Designing a minibinder against an algal DSBA-like protein

A tyrosine in a loop marks this site on the DSBA-like thioredoxin domain-containing protein of Auxenochlorella protothecoides. Around it lie helices and strands bearing both hydrophobic and charged side chains. All structures and effects described here come from a prediction model, not from measurement, and real binding may differ.

Target sequence: MLRSATEIVWPASSRQEKFAAKVHRVLGNVLMHDAVLRQSLVERYGFAVEEARSIDNLKAFLLWDSYSGHEREAAKELARRKGRLRSAVAGGLGVRNAPLLVFRKSGMSSEEARLESVLEGLAIEDLPSQRGF

Starting binder, 70 residues: SVEEQVEEGRRLLFRLVPRATPSNYSRVYQLQVDFPRANRLAREGEPESVAEARRILARLKAEVERLLAQ

A model of the two together, with the target as the first chain:
Amino acid sequence: MLRSATEIVWPASSRQEKFAAKVHRVLGNVLMHDAVLRQSLVERYGFAVEEARSIDNLKAFLLWDSYSGHEREAAKELARRKGRLRSAVAGGLGVRNAPLLVFRKSGMSSEEARLESVLEGLAIEDLPSQRGF
Amino acid sequence: SVEEQVEEGRRLLFRLVPRATPSNYSRVYQLQVDFPRANRLAREGEPESVAEARRILARLKAEVERLLAQ
């Protein structure tokens, strides 16, 4: 078992850590204050973003779970709502260019995360080097 | 058992979240963030992880009950 995957993590700069933390806060605020997102994701499926990371200032990797246990349904609803989420987050950040929000389900293996990233067109070296990202 | 604590936490969140108000949204959302972390630690099964999961779930239960009582 390769525990060293987390030890190979490239050091994130303070700027990138602040970016990810701000995205995480703004996203949580958006999810609770937007009635459409709150009802369709949070109240229905228990959708929550556990952690956010970034290795640049352009993408935020968001580790999510569904505390209701309906993860497949939550993932489908998330896919439907990604545009609304991205726009609202950009508004909350006060930026013209919405960051790319890359959602990863909590508990996903490194292999599953790599495959999903390929399907989404992300380069493997752009991934955070921790479990579930 | 920690598994029973996880299921109790899940049920309590289902009761709380629809009753959230703008004045407590951030507090309620933080509880929703804490729960998946605790569940993951419980599934890992290591004694230290289970102990941490129990602490998180106990704090979560107390806070959910406090918010529901208000």
């Amino acid at each position: 078992m390769l525990r060293s995957a987390t030890e190979i993590v490239w050091p994130a700069s303070s700027r990138q850590e602040k970016f990810a933390a701000k995205v995480h806060r703004v996203l949580g605020n958006v999810l609770m204050h937007d009635a459409v997102l709150r009802q369709s994701l949070v109240e229905r499926y228990g959708f929550a973003v556990e952690e956010a990371r970034s290795i640049d200032n352009l993408k935020a990797f968001l580790l999510w779970d569904s505390y209701s246990g309906h993860e497949r349904e939550a993932a489908k609803e998330l896919a439907r709502r990604k545009g609304r989420l991205r726009s609202a987050v950009a508004g909350g950040l006060g930026v013209r260019n919405a960051p790319l929000l890359v959602f990863r389900k909590s508990g996903m293996s490194s292999e599953e995360a790599r495959l999903e990233s390929v399907l989404e067109g992300l380069a493997i070296e752009d991934l955070p080097s921790q479990r579930g990202f | 058992s920690v598994e029973e604590q996880v299921e109790e936490g899940r049920r309590l969140l289902f009761r709380l979240v629809p009753r959230a108000t703008p004045s407590n949204y951030s507090r309620v959302y933080q509880l929703q963030v804490d729960f998946p972390r605790a569940n993951r630690l419980a599934r890992e099964g290591e004694p230290e992880s289970v102990a941490e999961a129990r602490r998180i779930l106990a704090r979560l239960k107390a806070e959910v009950e406090r918010l529901l009582a208000q």

The binder's first helix meets that tyrosine, target Y67, through R10, L13 and F14. Its second helix runs from target M32 and H33, past Y67, to target E50. Each round makes substitutions in the template, meaning the best design so far.

Round 1 tries L13H, and predicted binding worsens sharply. Binder L13 lies against target Y67, whereas the histidine variant has no reliable placement on the target. A more polar ring may be a poor replacement for leucine beside that aromatic side chain.

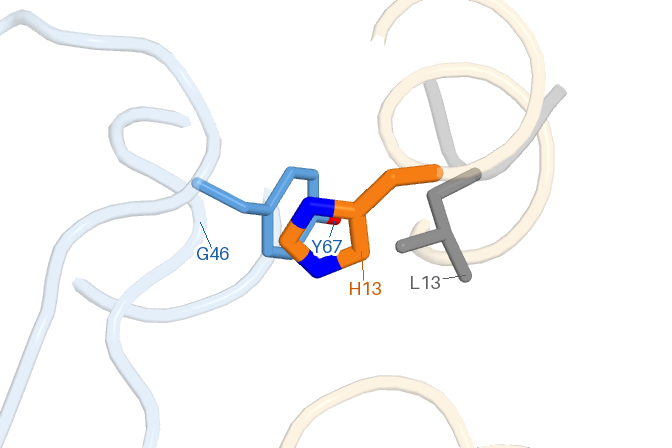
L13H overlaid on the template's pose near target G46 and Y67, with the old side chain gray, the new one orange and target residues blue. Only one of the repeated predictions is pictured each time, with dashes for its possible hydrogen bonds; only those that persist from model to model count as bonds in the text.

With V17I, Y29M and P36Y in place, the binder is predicted in round 2 to fall far short of the template. Binder V17 touches target E43, and P36 touches target D65. Binder Y29 rests on target G28, L31, M32 and A48 and hydrogen-bonds to the V49 backbone, a bond that methionine cannot reproduce. That loss is a plausible cause, but the variant docks uncertainly and the substitutions cannot be separated.

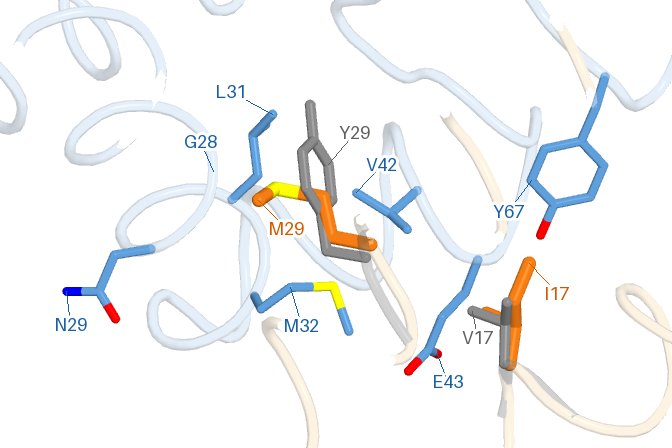
Y29M and V17I overlaid on the template's pose, with target L31, M32, V42, E43 and Y67.

Round 3 combines V17I, Q32L and E44R, and predicted affinity increases greatly. In the first helix, the larger I17 keeps target E43 and also reaches V42 and Y67. In the second, L32 gives up glutamine's hydrogen bond to target Y67 but still lies against it. Binder R44 loses the salt bridge that glutamate made with target R131 and finds no lasting partner. Added hydrophobic contact may outweigh the lost polar bonds, though no single substitution can claim the gain. All three enter the template.

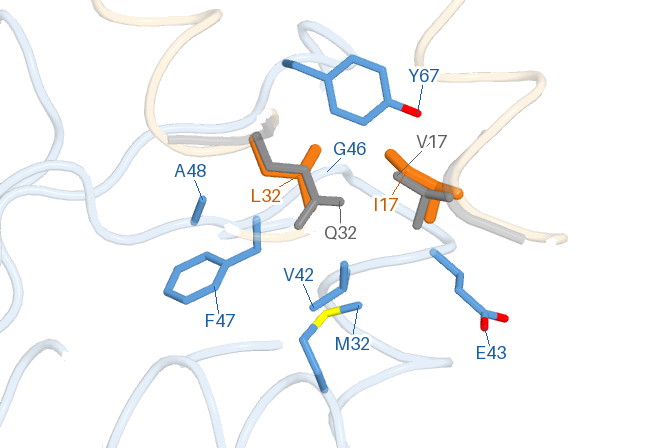
Q32L and V17I beside target V42, E43, A48 and Y67.

In round 4, the sequence containing L32V is expected to bind much more loosely. Where leucine sits against target Y67, valine only grazes Y67 and A48, and neighbouring binder V33 loses its contact with target E50. Both side chains are hydrophobic, so reach and shape probably matter here.

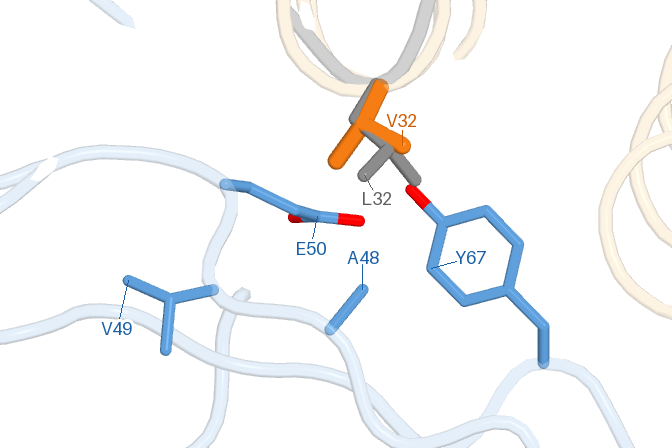
L32V near target A48, E50 and Y67, with the template overlaid on the variant's pose.

Round 5 brings L32A, F35Q and R37V, and modelled engagement of the target wanes steeply. Binder L32 and F35 both contact target Y67, while R37 only brushes target E50. The variant finds no dependable binding position. Stripping hydrophobic surface from around the tyrosine could explain this, although the individual effects are unknown.

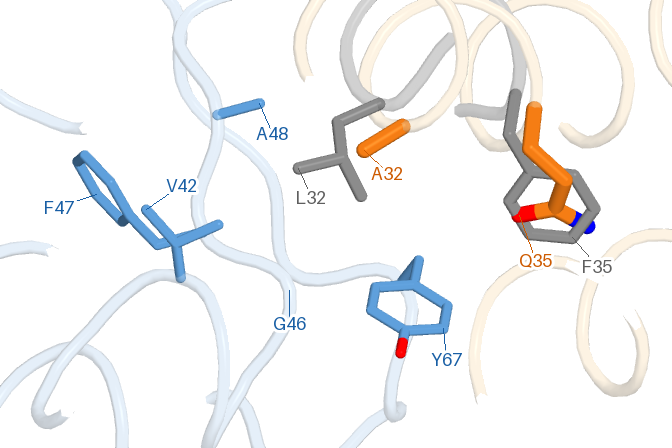
L32A and F35Q overlaid on the template's pose, with target G46, A48 and Y67.

Predicted binding with Y25V, V28Q and R40S worsens greatly in round 6. These positions span the second helix. Binder Y25 covers target M32 and H33, V28 adds to the contact with M32, and R40 makes a salt bridge with target E50 and a hydrogen bond to S106. The model cannot place the variant with confidence, perhaps because both ends of the interface are disturbed at once.

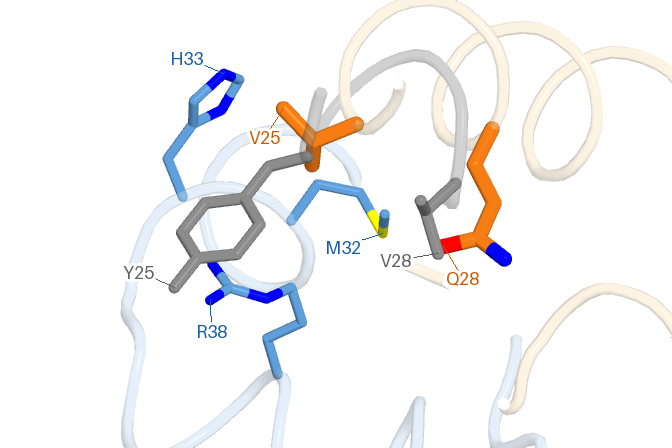
Y25V and V28Q beside target M32, H33 and R38.

With R10K, L13K and Y29K in round 7, the binder appears in the model to badly underperform the template. Binder R10 hydrogen-bonds to the backbone of target Y67, L13 contacts the same residue, and Y29 occupies the patch around target L31 and M32. No convincing complex emerges. Burying charged lysines at formerly hydrophobic contacts is likely costly, but the blame cannot be divided.

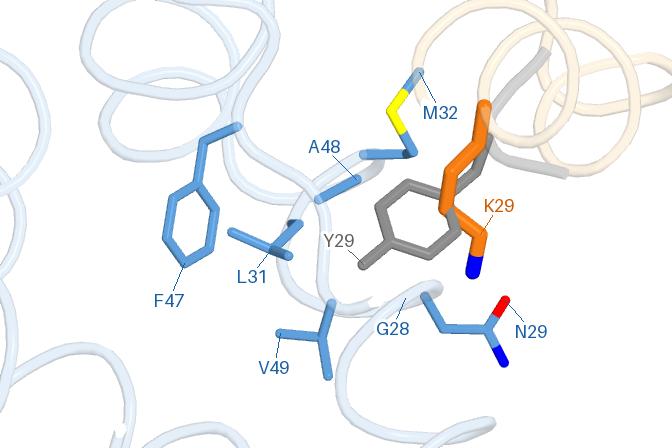
Y29K overlaid on the template's pose among target G28, L31, M32, A48 and V49.

Following P22H in round 8, computed affinity decreases sharply. Binder P22 sits in a loop and makes only glancing contact with target H33, yet the variant has no trustworthy docked position. So small a contact does not explain the result. Proline's rigidity may help shape the loop leading into the second helix.

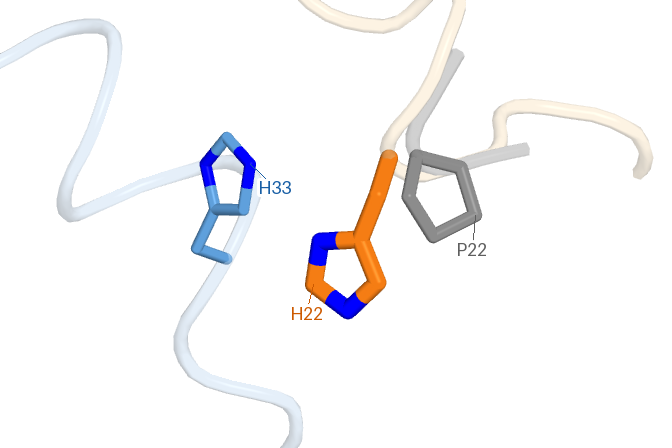
P22H overlaid on the template's pose next to target H33.

The sequence containing Y29F, in round 9, is predicted to bind more loosely. Removing the hydroxyl removes the hydrogen bond to the backbone of target V49. The binder shifts, and F29 lies on target H24 instead of the patch around L31 and M32. Binder R10 gains a salt bridge with target D65 but loses its bond to the Y67 backbone, and I17 leaves target E43. The hydroxyl seems to hold the binder in register.

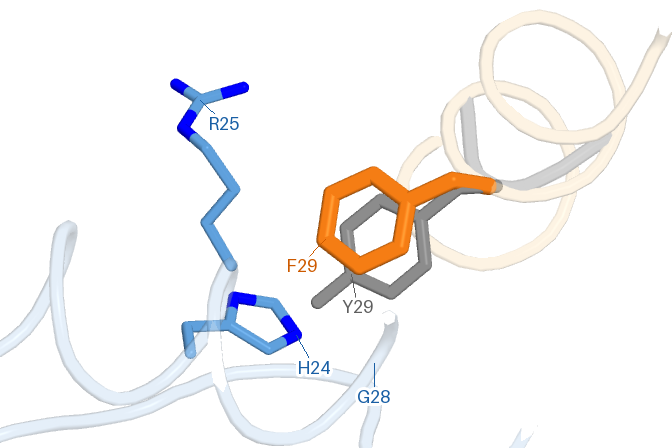
Y29F near target H24, R25 and G28, with the template overlaid on the variant's pose.

Round 10 tries P36N, and predicted engagement intensifies. Asparagine contacts target D65 just as proline does, so the changes lie elsewhere. Binder L32 gains target G46 and A48, and P18 gains target E43. Meanwhile binder L13 and I17 ease away from target Y67, and R10 loses its hydrogen bond to that residue's backbone. Removing a proline from the second helix may let it seat better. P36N joins the template.

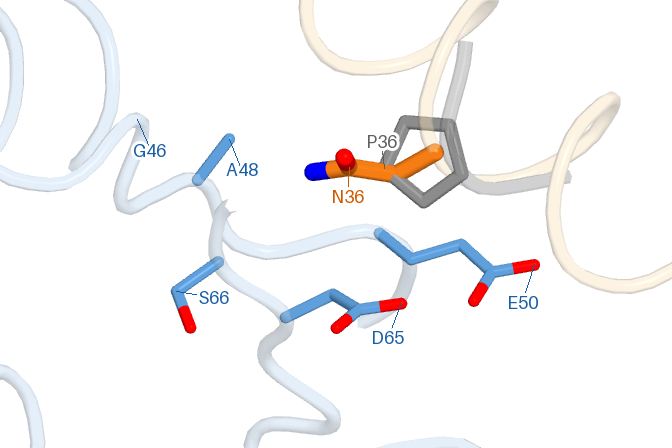
P36N beside target G46, A48, E50 and D65.

In round 11, predicted binding with F14N improves. By now binder F14 only skims target E43 and Y67, whereas asparagine hydrogen-bonds to Y67. A small polar group with a partner appears more useful here than a large ring with little to lean on. F14N is carried forward.

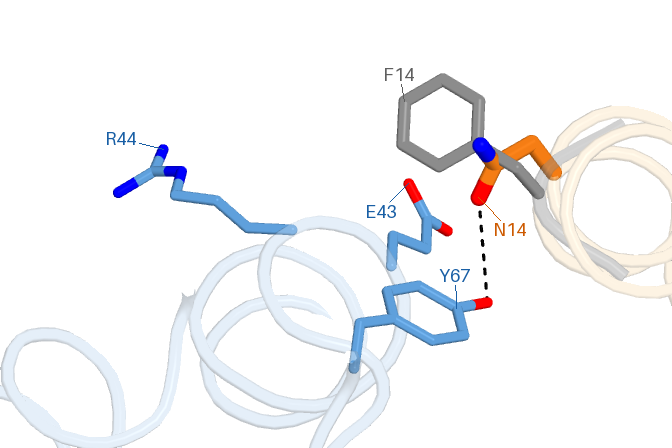
F14N beside target E43, R44 and Y67.

With Y25R in round 12, the binder is expected to perform far below the template. Arginine keeps the contacts that tyrosine makes with target M32 and H33, but it brings a positive charge close to target R38. Repulsion is the likely cost.

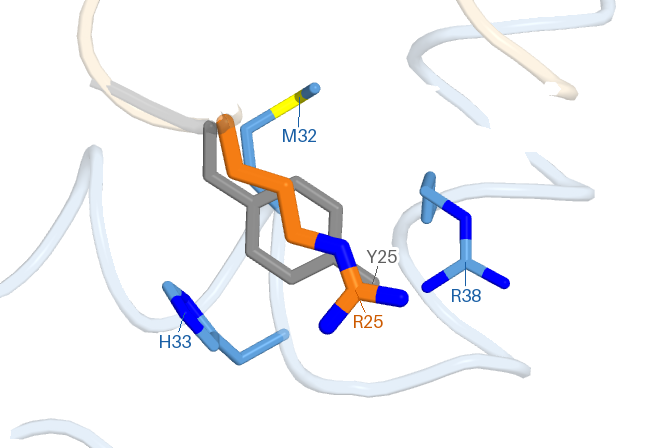
Y25R beside target M32, H33 and R38.

Following R27E in round 13, predicted affinity is roughly maintained. Neither side chain at this second-helix position makes a lasting contact with the target, which probably explains why reversing the charge matters so little. The template keeps R27.

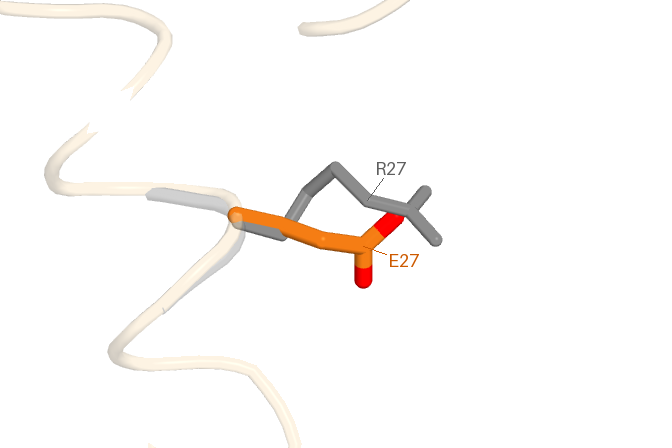
R27E, with no target residue close enough to be drawn.

The sequence containing Y29N, R40V and R44E, in round 14, binds far more loosely in the prediction. Binder R44 has no regular partner to lose. Asparagine, however, is too short to fill the place of Y29, and valine cannot make the bonds from R40 to target E50 and S106. Either loss might account for the variant's uncertain placement.

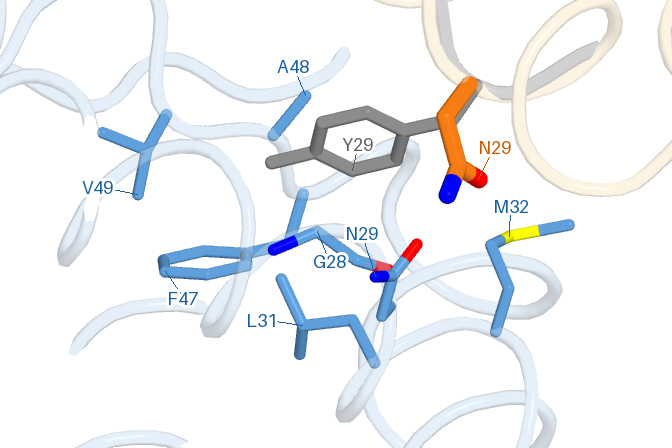
Y29N overlaid on the template's pose among target G28, L31, M32, A48 and V49.

Round 15 combines P22A, L32F and N39M, and computed engagement wanes markedly, leaving no credible complex. Binder L32 fits among target G46, A48 and Y67, where phenylalanine may be too bulky. Methionine gives up the hydrogen bond from binder N39 to target S68, and the loop proline near target H33 is removed as well. Any of these could be responsible.

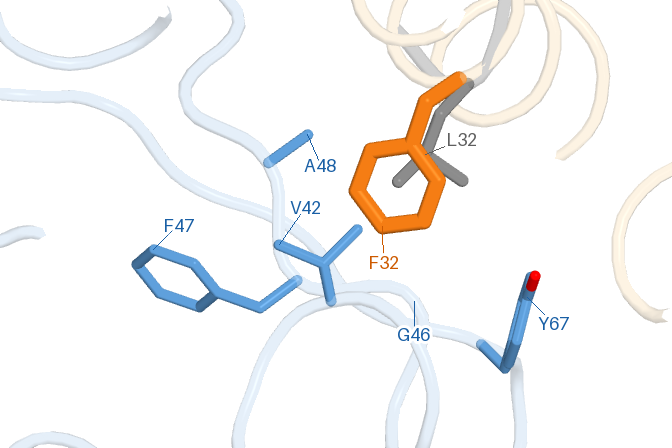
L32F overlaid on the template's pose among target V42, G46, A48 and Y67.

Predicted binding with L13V, N36M and L41R worsens greatly in round 16. Binder V13 touches target Y67 more than leucine now does, and position 41 stays clear of the target. In the current template, N36 hydrogen-bonds to the backbone of target G46. Methionine trades that bond for contact with target A48 and E50, while keeping D65. Binder R37 gains a bond to the target E50 backbone, but L32 loses target G46 and N39 loses its bond to target S68. The new contacts apparently do not repay the lost ones, though no substitution is tested alone.

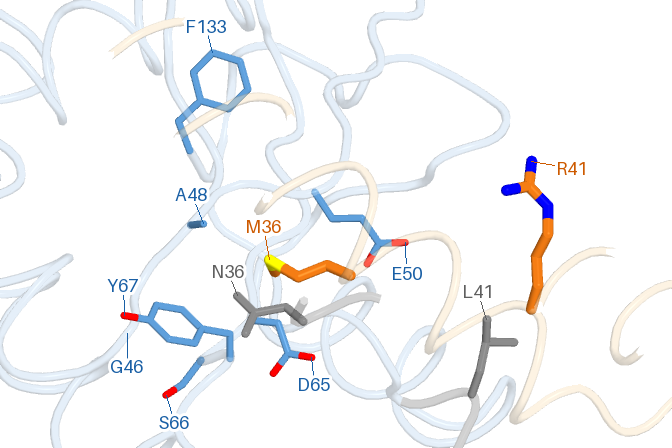
N36M and L41R with target G46, A48, E50, D65 and Y67.

The best design is the template from round 11, carrying F14N, V17I, Q32L, P36N and E44R. Its interface is modelled with confidence, and it is predicted to bind far better than the starting binder.

Final sequence: SVEEQVEEGRRLLNRLIPRATPSNYSRVYQLLVDFNRANRLARRGEPESVAEARRILARLKAEVERLLAQ

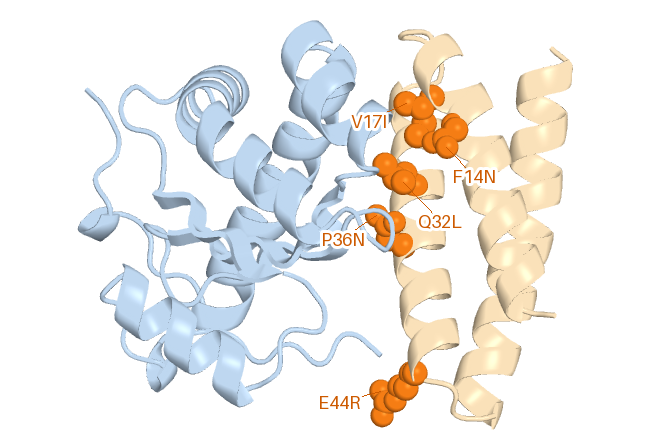
The whole final complex, with the target pale blue, the binder pale orange and side chains that differ from the start as orange spheres.

The predictions favor a binder that surrounds target Y67 with leucine at position 32, phenylalanine at 35, arginine at 10 and a hydrogen-bonding asparagine at 14. They favor tyrosine at 29, with its ring on the target L31 and M32 patch and its hydroxyl on the V49 backbone. Binder Y25 and V28 add hydrophobic cover for target M32, and I17 does so for target V42. Along the polar edge, the preferred design pairs binder N36 with the target G46 backbone, N39 with target S68, R40 with target E50 and S106, and R43 with target E71.

The single substitutions argue against valine at binder position 32, loss of the hydroxyl at 29, positive charge at 25 near target R38, and histidine at 13 or 22. Proline is favored in the loop at 22 but not in the helix at 36, while position 27 appears to accept either charge.